# Side-chain changes in a nanobody against a Rikenellaceae HEAT repeat protein

The starting design is a 122-residue nanobody (VHH) that sets its three CDR loops against the C-terminal helices and tail of its target, a HEAT repeat domain-containing protein from Rikenellaceae. All structures and binding outcomes described here are computed, and none is measured.

Target sequence, possibly one domain of the full protein: MGTVKDTIHTTELDTAYLRGRQLLEKRKYAQALYVLHDYRDRNTAIALLSLGQDREALRILEALPATATSEYLRAIACSRLGRKAEGRRHFLEACRRDERMEYRAALDPEIDELLKN

Starting nanobody: QVQLQESGGGLVQAGGSLRLSCAASGTELIFSPSGWYRQAPGKERELVAGISLMRRTYYADSVKGRFTISRDNAKNTVYLQMNSLKPEDTAVYYCAVARGVSWLRESNYDYWGQGTQVTVSS

Modelled complex:
């Protein structure tokens, strides 16, 4: 039964994953989460954050490899959960890993809220 | 409550140097861009130098090469080193700290010091 899931596995070839990403682009977050739930990656966390499931999003993000994007999303999740000191550290780490995050953040009300005293 | 205290202003002869300091309390400057604005009598307030979260800097053309902004995170202080001063640099200098990440427009700055006078005599 070639149902061994490791024999065909890349996110670029996975049509269900691509559909989940298209649903995110169209802001259909509940449908996106339904498709993306078992992938438990950055896009799963984005769907969860967009639906206000911040604690579960953070649990996924904590299990992911640290990248500029995952640190940025952790900053937002932490901020929403009232953990601003932790969120600020993740935000600085995101910017350290990729300077473009500082420019992205200039347009982001979530980061304005995180940095507000 | 965020408070900014400037120091280091005064009277100096043209060609001289001054170092302005701005000590912040109620916020940590590692998380906020900072800047120095100045306002001469009868003129609009202008951004002289700014420093972003990751220490990228901006300088007005009129001061580039003569002024240096820096930030000491441990002392929670931002500095403006002003060299080769000219009478045209005479103004009240204000320390400002941004609300968020953006730092090149005056509207980005919510917190301001009271200002320190710099007077450059001929």
């Amino acid at each position: 039964m070639g149902t061994v899931k490791d024999t065909i596995h890349t996110t670029e070839l996975d049509t269900a994953y691509l559909r989940g990403r298209q649903l995110l682009e169209k802001r259909k977050y509940a449908q996106a989460l339904y498709v993306l739930h078992d992938y438990r990656d950055r896009n799963t966390a984005i769907a969860l954050l967009s639906l206000g499931q911040d604690r579960e999003a953070l649990r996924i993000l904590e299990a992911l490899p640290a990248t500029a994007t995952s640190e940025y999303l952790r900053a937002i999740a932490c901020s929403r959960l009232g953990r601003k000191a932790e969120g600020r550290r993740h935000f600085l780490e995101a910017c350290r890993r990729d300077e473009r995050m500082e420019y992205r953040a200039a347009l982001d009300p979530e980061i304005d809220e995180l940095l507000k005293n | 409550q965020v408070q900014l205290q400037e120091s280091g202003g005064g009277l100096v002869q043209a060609g001289g140097s001054l170092r302005l300091s701005c000590a912040a309390s109620g916020t940590e400057l590692i998380f906020s861009p900072s800047g120095w604005y100045r306002q001469a009598p009868g003129k609009e307030r202008e951004l002289v130098a700014g420093i972003s979260l990751m220490r990228r800097t901006y300088y007005a053309d009129s001061v580039k090469g003569r002024f240096t902004i820096s930030r000491d995170n441990a002392k929670n202080t931002v500095y403006l080193q002003m060299n080769s001063l000219k009478p045209e640099d005479t103004a009240v200098y204000y320390c400002a700290v941004a609300r968020g990440v953006s730092w090149l427009r005056e509207s980005n700055y919510d917190y301001w010091g009271q200002g320190t006078q710099v007077t450059v005599s001929s």

Numbering runs sequentially along each chain, without an antibody scheme. CDR2 gathers around target E102, which receives hydrogen bonds from binder S52 and the L53 backbone, and a salt bridge from R56. Binder L53 also packs against target F91, M54 against C95 and E102, and R56 against Y103. In CDR1, T27 hydrogen-bonds to target N117, I30 rests on target L92, and F31 covers target R88 and L92. CDR3 places V101 among target F91, E102, A105 and A106.

## Round 1: R99L

R99L, in CDR3, is predicted to be damaging relative to the starting design. Binder R99 only grazes target L115 and K116, and the leucine variant cannot be placed reliably. Such light contacts do not explain the loss.

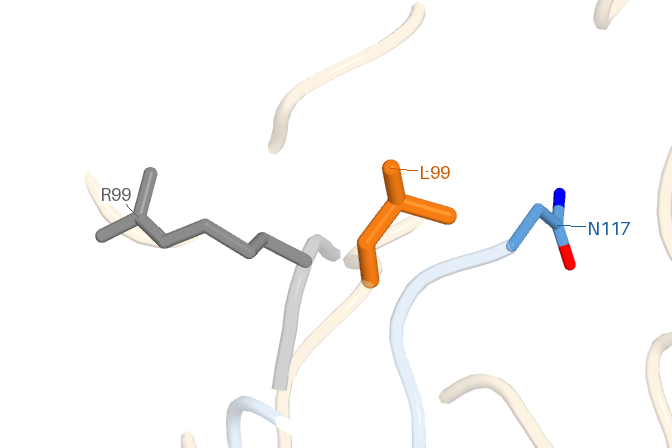
R99L near target N117, with the old side chain in gray, the new one in orange and the target in blue. These views use one predicted model apiece and draw its polar contacts as dashes; some don't hold up in repeat predictions, and the text doesn't count them.

## Round 2: G26A/Y111E

G26A/Y111E underperforms the starting design in silico. Binder G26 in CDR1 and Y111 in CDR3 both brush target N117, and the variant has no dependable pose. A glutamate may be unwelcome beside the target's C-terminus, but the two changes cannot be separated.

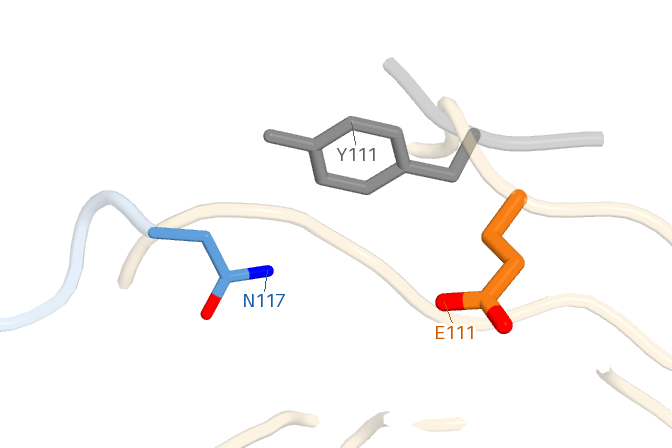
Y111E beside target N117.

## Round 3: G26L/R56T

With G26L/R56T, predicted affinity decreases, so the starting design stays. Binder G26 hardly reaches target N117, whereas R56 pairs with target E102 and lies against Y103. The variant's placement is uncertain, but short, neutral threonine cannot form that salt bridge, a plausible part of the cost.

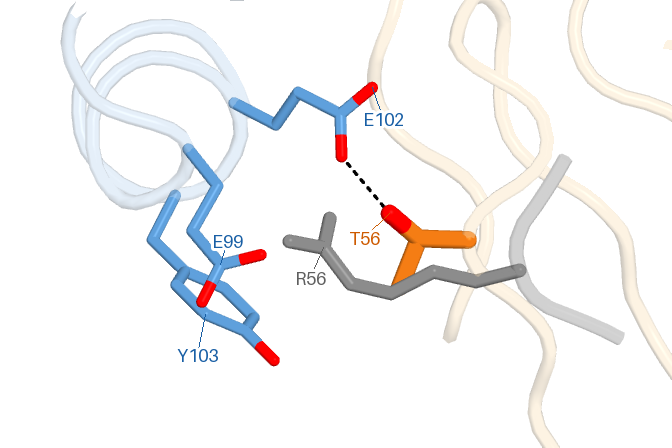
R56T with target E99, E102 and Y103.

## Round 4: R99G/V101A

R99G/V101A outperforms the starting design in silico, and both CDR3 changes carry forward. Binder G99 skims target L115 and K116, as arginine did, and now D112 too. A101 keeps valine's packing on target A105 but gives up F91, E102 and A106. Smaller residues may let the loop settle more comfortably, although this round credits neither change alone.

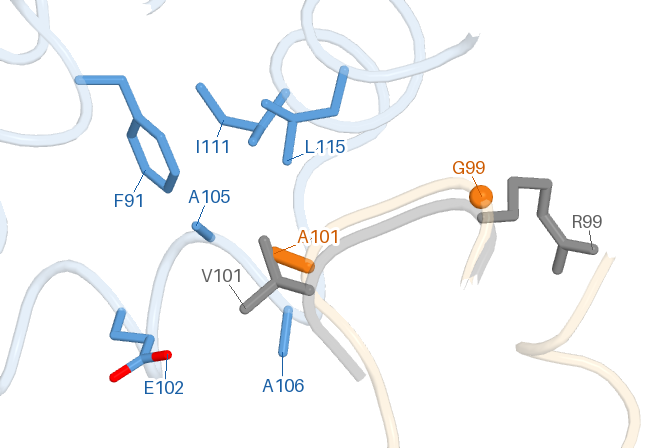
R99G and V101A with target F91, E102, A105, A106, I111 and L115.

## Round 5: G26R

G26R is predicted to be tolerated, about level with the best design so far, and is not kept. Like glycine, the arginine makes only glancing contact with target N117, which suggests that this edge of CDR1 offers it little to engage.

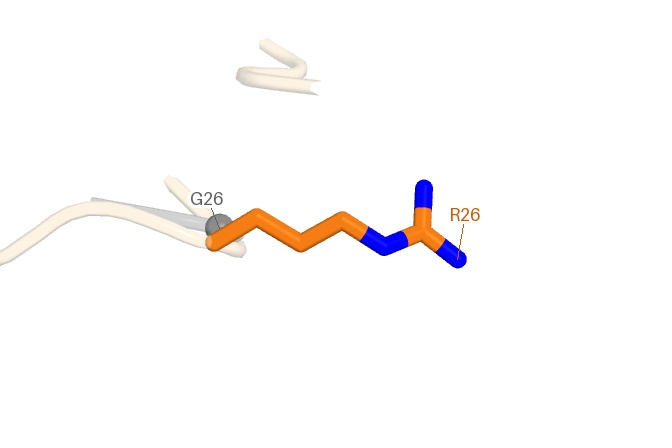
G26R, with no target residue near enough to be drawn.

## Round 6: S32N/M54L

By the model, S32N/M54L is less likely to bind than the best design so far. Binder S32 in CDR1 has no consistent target contact, while M54 lies across target C95, R96 and E102 and hydrogen-bonds to E102 through its backbone. No reliable pose emerges. Branched leucine may fit this surface less well than flexible methionine, though S32N could also contribute.

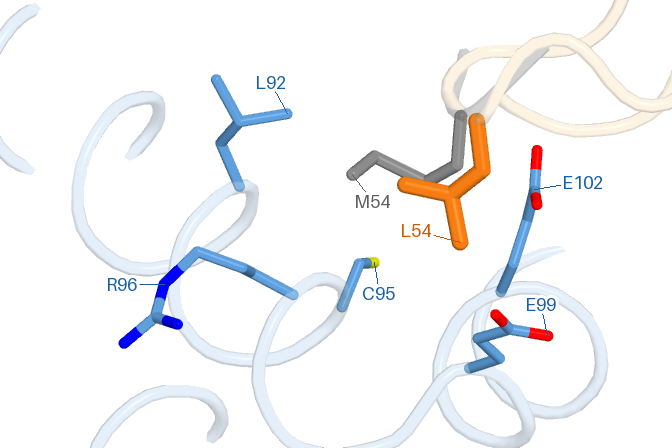
M54L among target L92, C95, R96, E99 and E102.

## Round 7: L53I

Predicted affinity increases with L53I, which joins the best design so far. This CDR2 residue keeps its backbone hydrogen bond to target E102 but no longer packs against F91. The contacts do not account for the gain; one possibility is that the β-branched side chain steadies the loop.

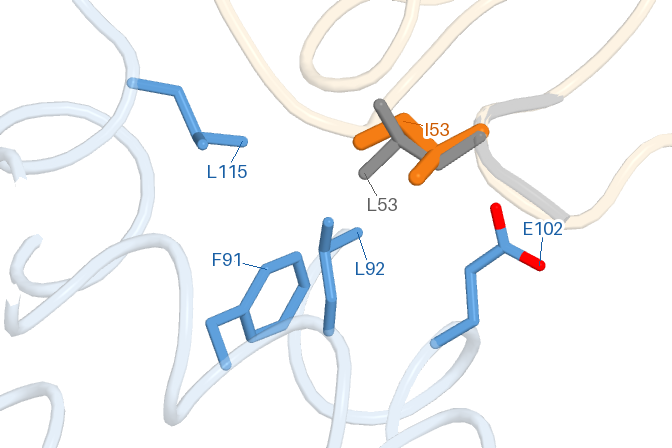
L53I with target F91, L92, E102 and L115.

## Round 8: F31D/A101W

F31D/A101W is predicted to be severely damaging to the best design so far. Binder F31 had covered target R88 and L92, and A101 had rested on A105; the variant finds no convincing position. Aspartate puts a charge where a ring met nonpolar atoms, and tryptophan probably crowds the target helix. Either could be responsible.

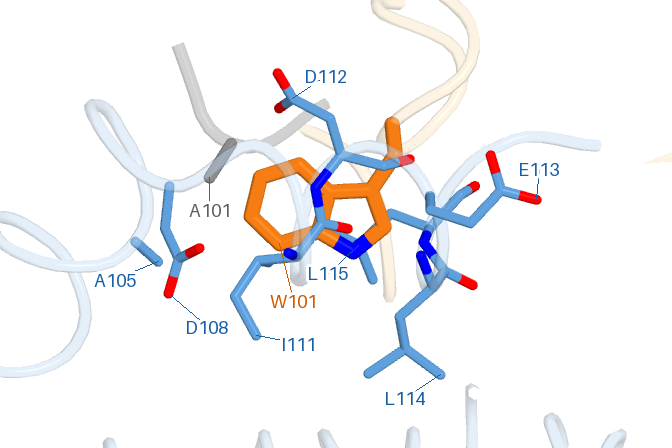
A101W laid onto the earlier design's pose, with target residues including A105, I111, D112 and L115.

## Round 9: I53F/A101V

I53F/A101V underperforms the best design so far by a wide margin in silico. Binder I53 had supplied a backbone hydrogen bond to target E102, and A101 had packed on A105. The new contacts cannot be assigned with confidence, but enlarging both residues may overfill this part of the interface.

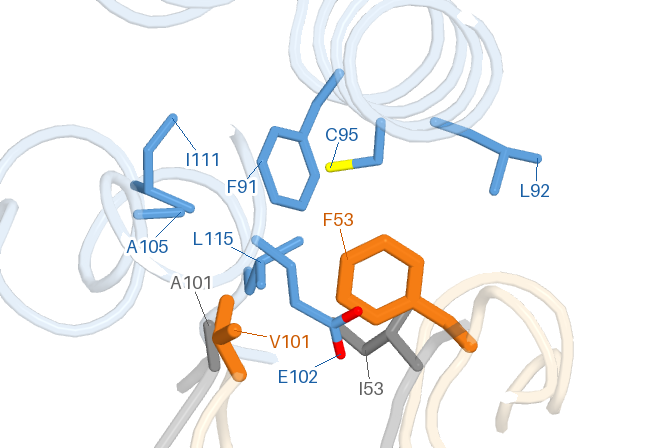
I53F and A101V with target residues including F91, L92, E102 and A105.

## Round 10: A101V

With A101V alone, predicted affinity decreases, and alanine stays. Valine regains target F91, E102 and A106 alongside A105, so broader contact need not mean a better fit. This isolates a preference for the smaller residue at binder position 101. The milder loss than in round 9 also suggests that I53F carried its own cost there.

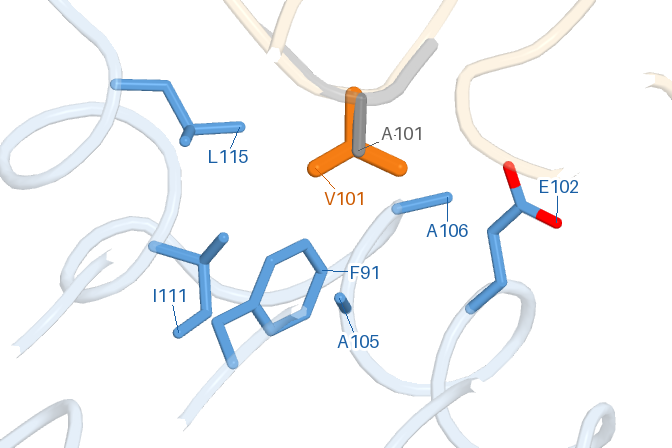
A101V with target F91, E102, A105, A106, I111 and L115.

## Round 11: G100K

G100K is predicted to be advantageous and is carried forward. The CDR3 glycine scarcely meets target D112 and L115, whereas lysine packs against D112. Its positive charge plausibly suits that acidic neighbor, although no salt bridge is modelled.

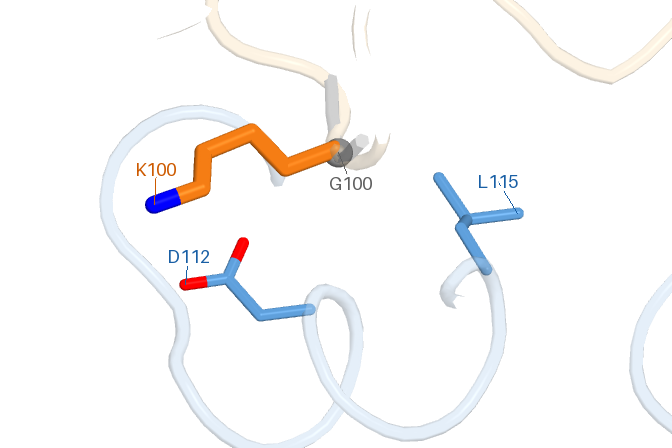
G100K beside target D112 and L115.

## Round 12: S102L

S102L makes the best design so far much less likely to bind, by the model. Binder S102 in CDR3 hydrogen-bonds to the backbone of target A106, and the variant lacks a trustworthy pose. Leucine has no hydroxyl to make that bond and may be too bulky so close to the helix.

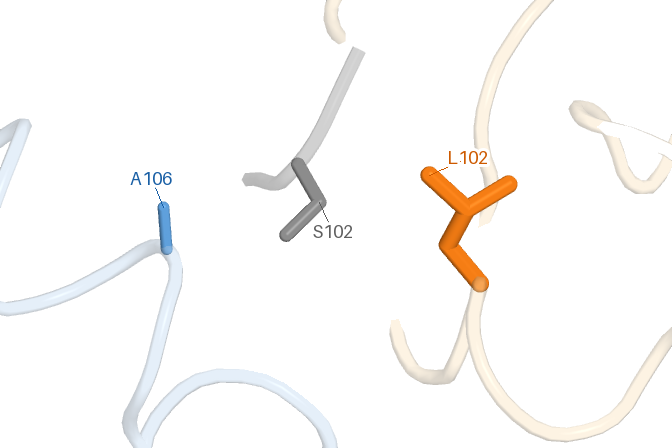
S102L laid onto the earlier design's pose, beside target A106.

## Round 13: S102N

S102N underperforms in silico, and serine is retained. Asparagine packs against target A106 but loses the hydrogen bond to its backbone. Elsewhere, binder R56 gains a hydrogen bond to the backbone of target E99, while M54 loses its packing on target R96. Polarity alone appears insufficient, and the longer side chain may shift the nanobody's seating.

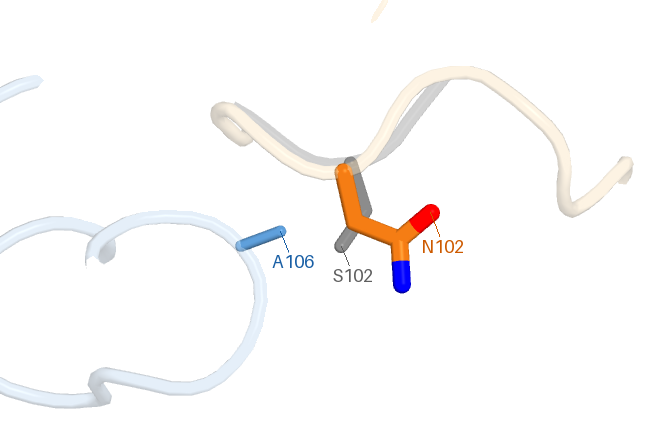
S102N beside target A106.

## Round 14: G26E/R56L

Predicted affinity decreases sharply with G26E/R56L, compared with the best design so far. Binder G26 only brushes target N117, but R56 makes a salt bridge to E102 and both packs on and hydrogen-bonds to Y103. The variant cannot be confidently positioned. Leucine can make neither polar interaction, a likely cause, though G26E is not excluded.

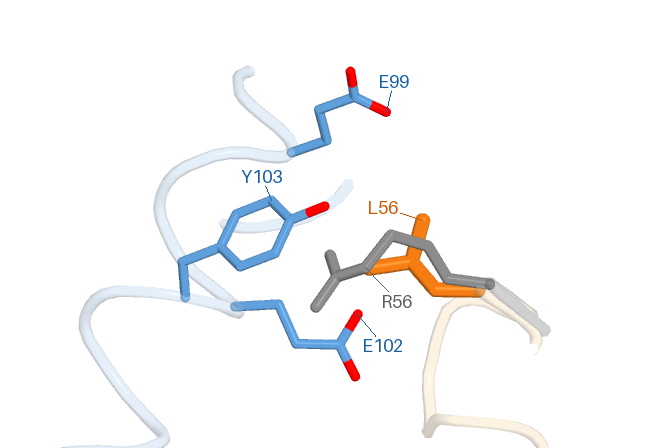
R56L with target E99, E102 and Y103.

## Round 15: G26P/S102D

G26P/S102D is predicted to be damaging and is set aside. Binder P26 loses glycine's faint contact with target N117. Binder D102 packs on target A106 without serine's hydrogen bond to the backbone. This echoes S102N, although proline may also disturb CDR1.

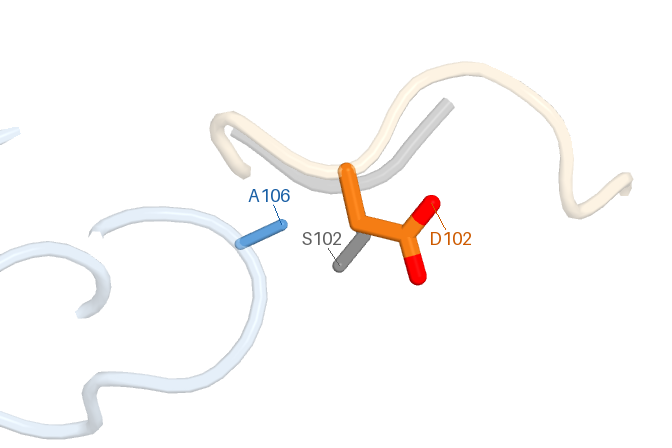
S102D beside target A106.

## Round 16: I53L/M54Y

By the model, I53L/M54Y is far less likely to bind than the best design so far. Both binder positions had hydrogen-bonded to target E102 through their backbones, with M54 also covering C95 and R96, and no clear pose remains. I53L undoes an earlier gain, and a rigid tyrosine ring may not fit where methionine lies.

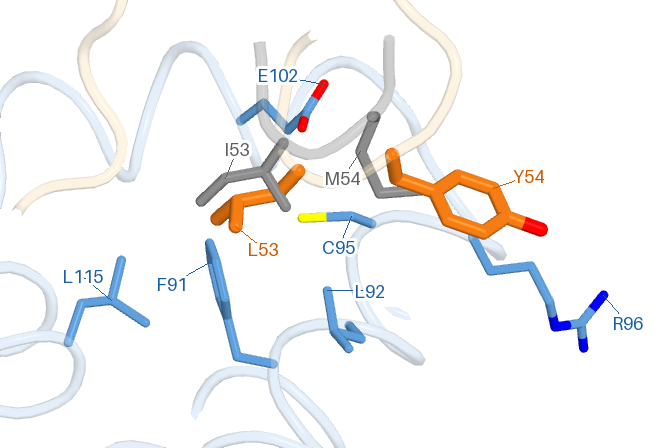
I53L and M54Y with target F91, L92, C95, R96, E102 and L115.

## Round 17: I30T/N108D

I30T/N108D outperforms the best design so far in silico, and both changes are kept. In CDR1, T30 only grazes target L92, where isoleucine had packed. Binder position 108 in CDR3 has no lasting target contact before or after. Framework V2 gains packing on target N117, and binder S102 trades its hydrogen bond to target A106 for packing. A small repositioning may be involved, but the contacts do not clearly explain the gain.

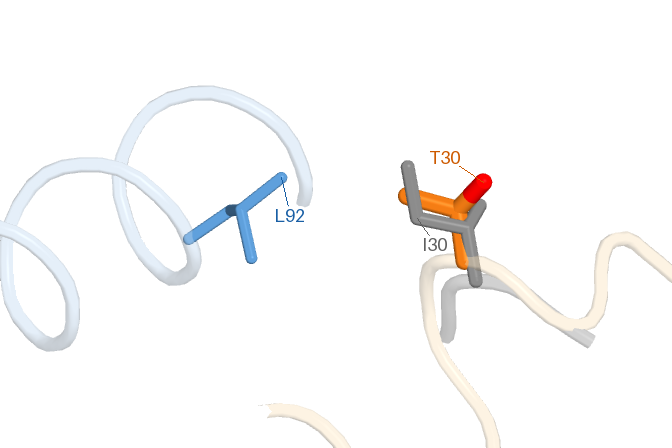
I30T beside target L92.

## The final design: I30T/L53I/R99G/G100K/V101A/N108D

The round 17 design is the best overall, with a confidently predicted interface, and it far outperforms the start in silico.

Final nanobody: QVQLQESGGGLVQAGGSLRLSCAASGTELTFSPSGWYRQAPGKERELVAGISIMRRTYYADSVKGRFTISRDNAKNTVYLQMNSLKPEDTAVYYCAVAGKASWLRESDYDYWGQGTQVTVSS

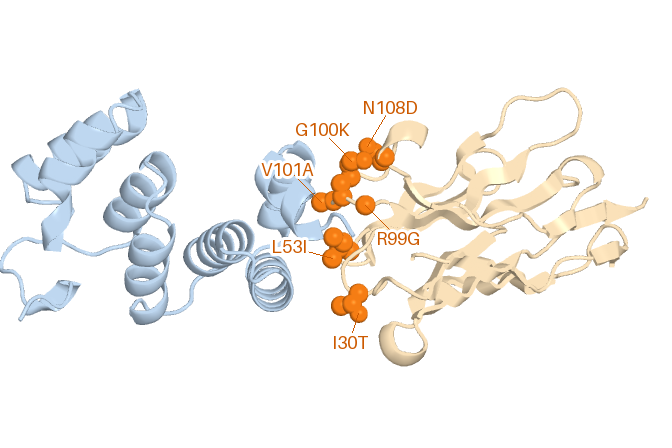
The whole final complex, with the target in pale blue, the binder in pale orange and side chains that differ from the start as orange spheres.

## What the predictions favor

The predictions favor a binder anchored on target E102 by CDR2, through the S52 hydroxyl, the backbones of positions 53 and 54, and an arginine at 56 that also engages target Y103. Isoleucine is preferred to leucine at 53, and flexible methionine at 54 suits target C95 and R96. Aromatic F31 covers target R88 and L92, while binder V2, T27 and Y111 surround target N117. Support for F31, M54 and R56 comes from their contacts and from paired changes only.

In CDR3, the model favors lysine at 100 against target D112, small alanine at 101 against A105, and serine at 102 beside A106. Serine's size may matter as much as its hydrogen bond, which the final design lacks. The changes to avoid are larger side chains at binder 101 and 102 and, less certainly, aromatic rings at 53 or 54, an acid at 31, and loss of the positive charge at 56.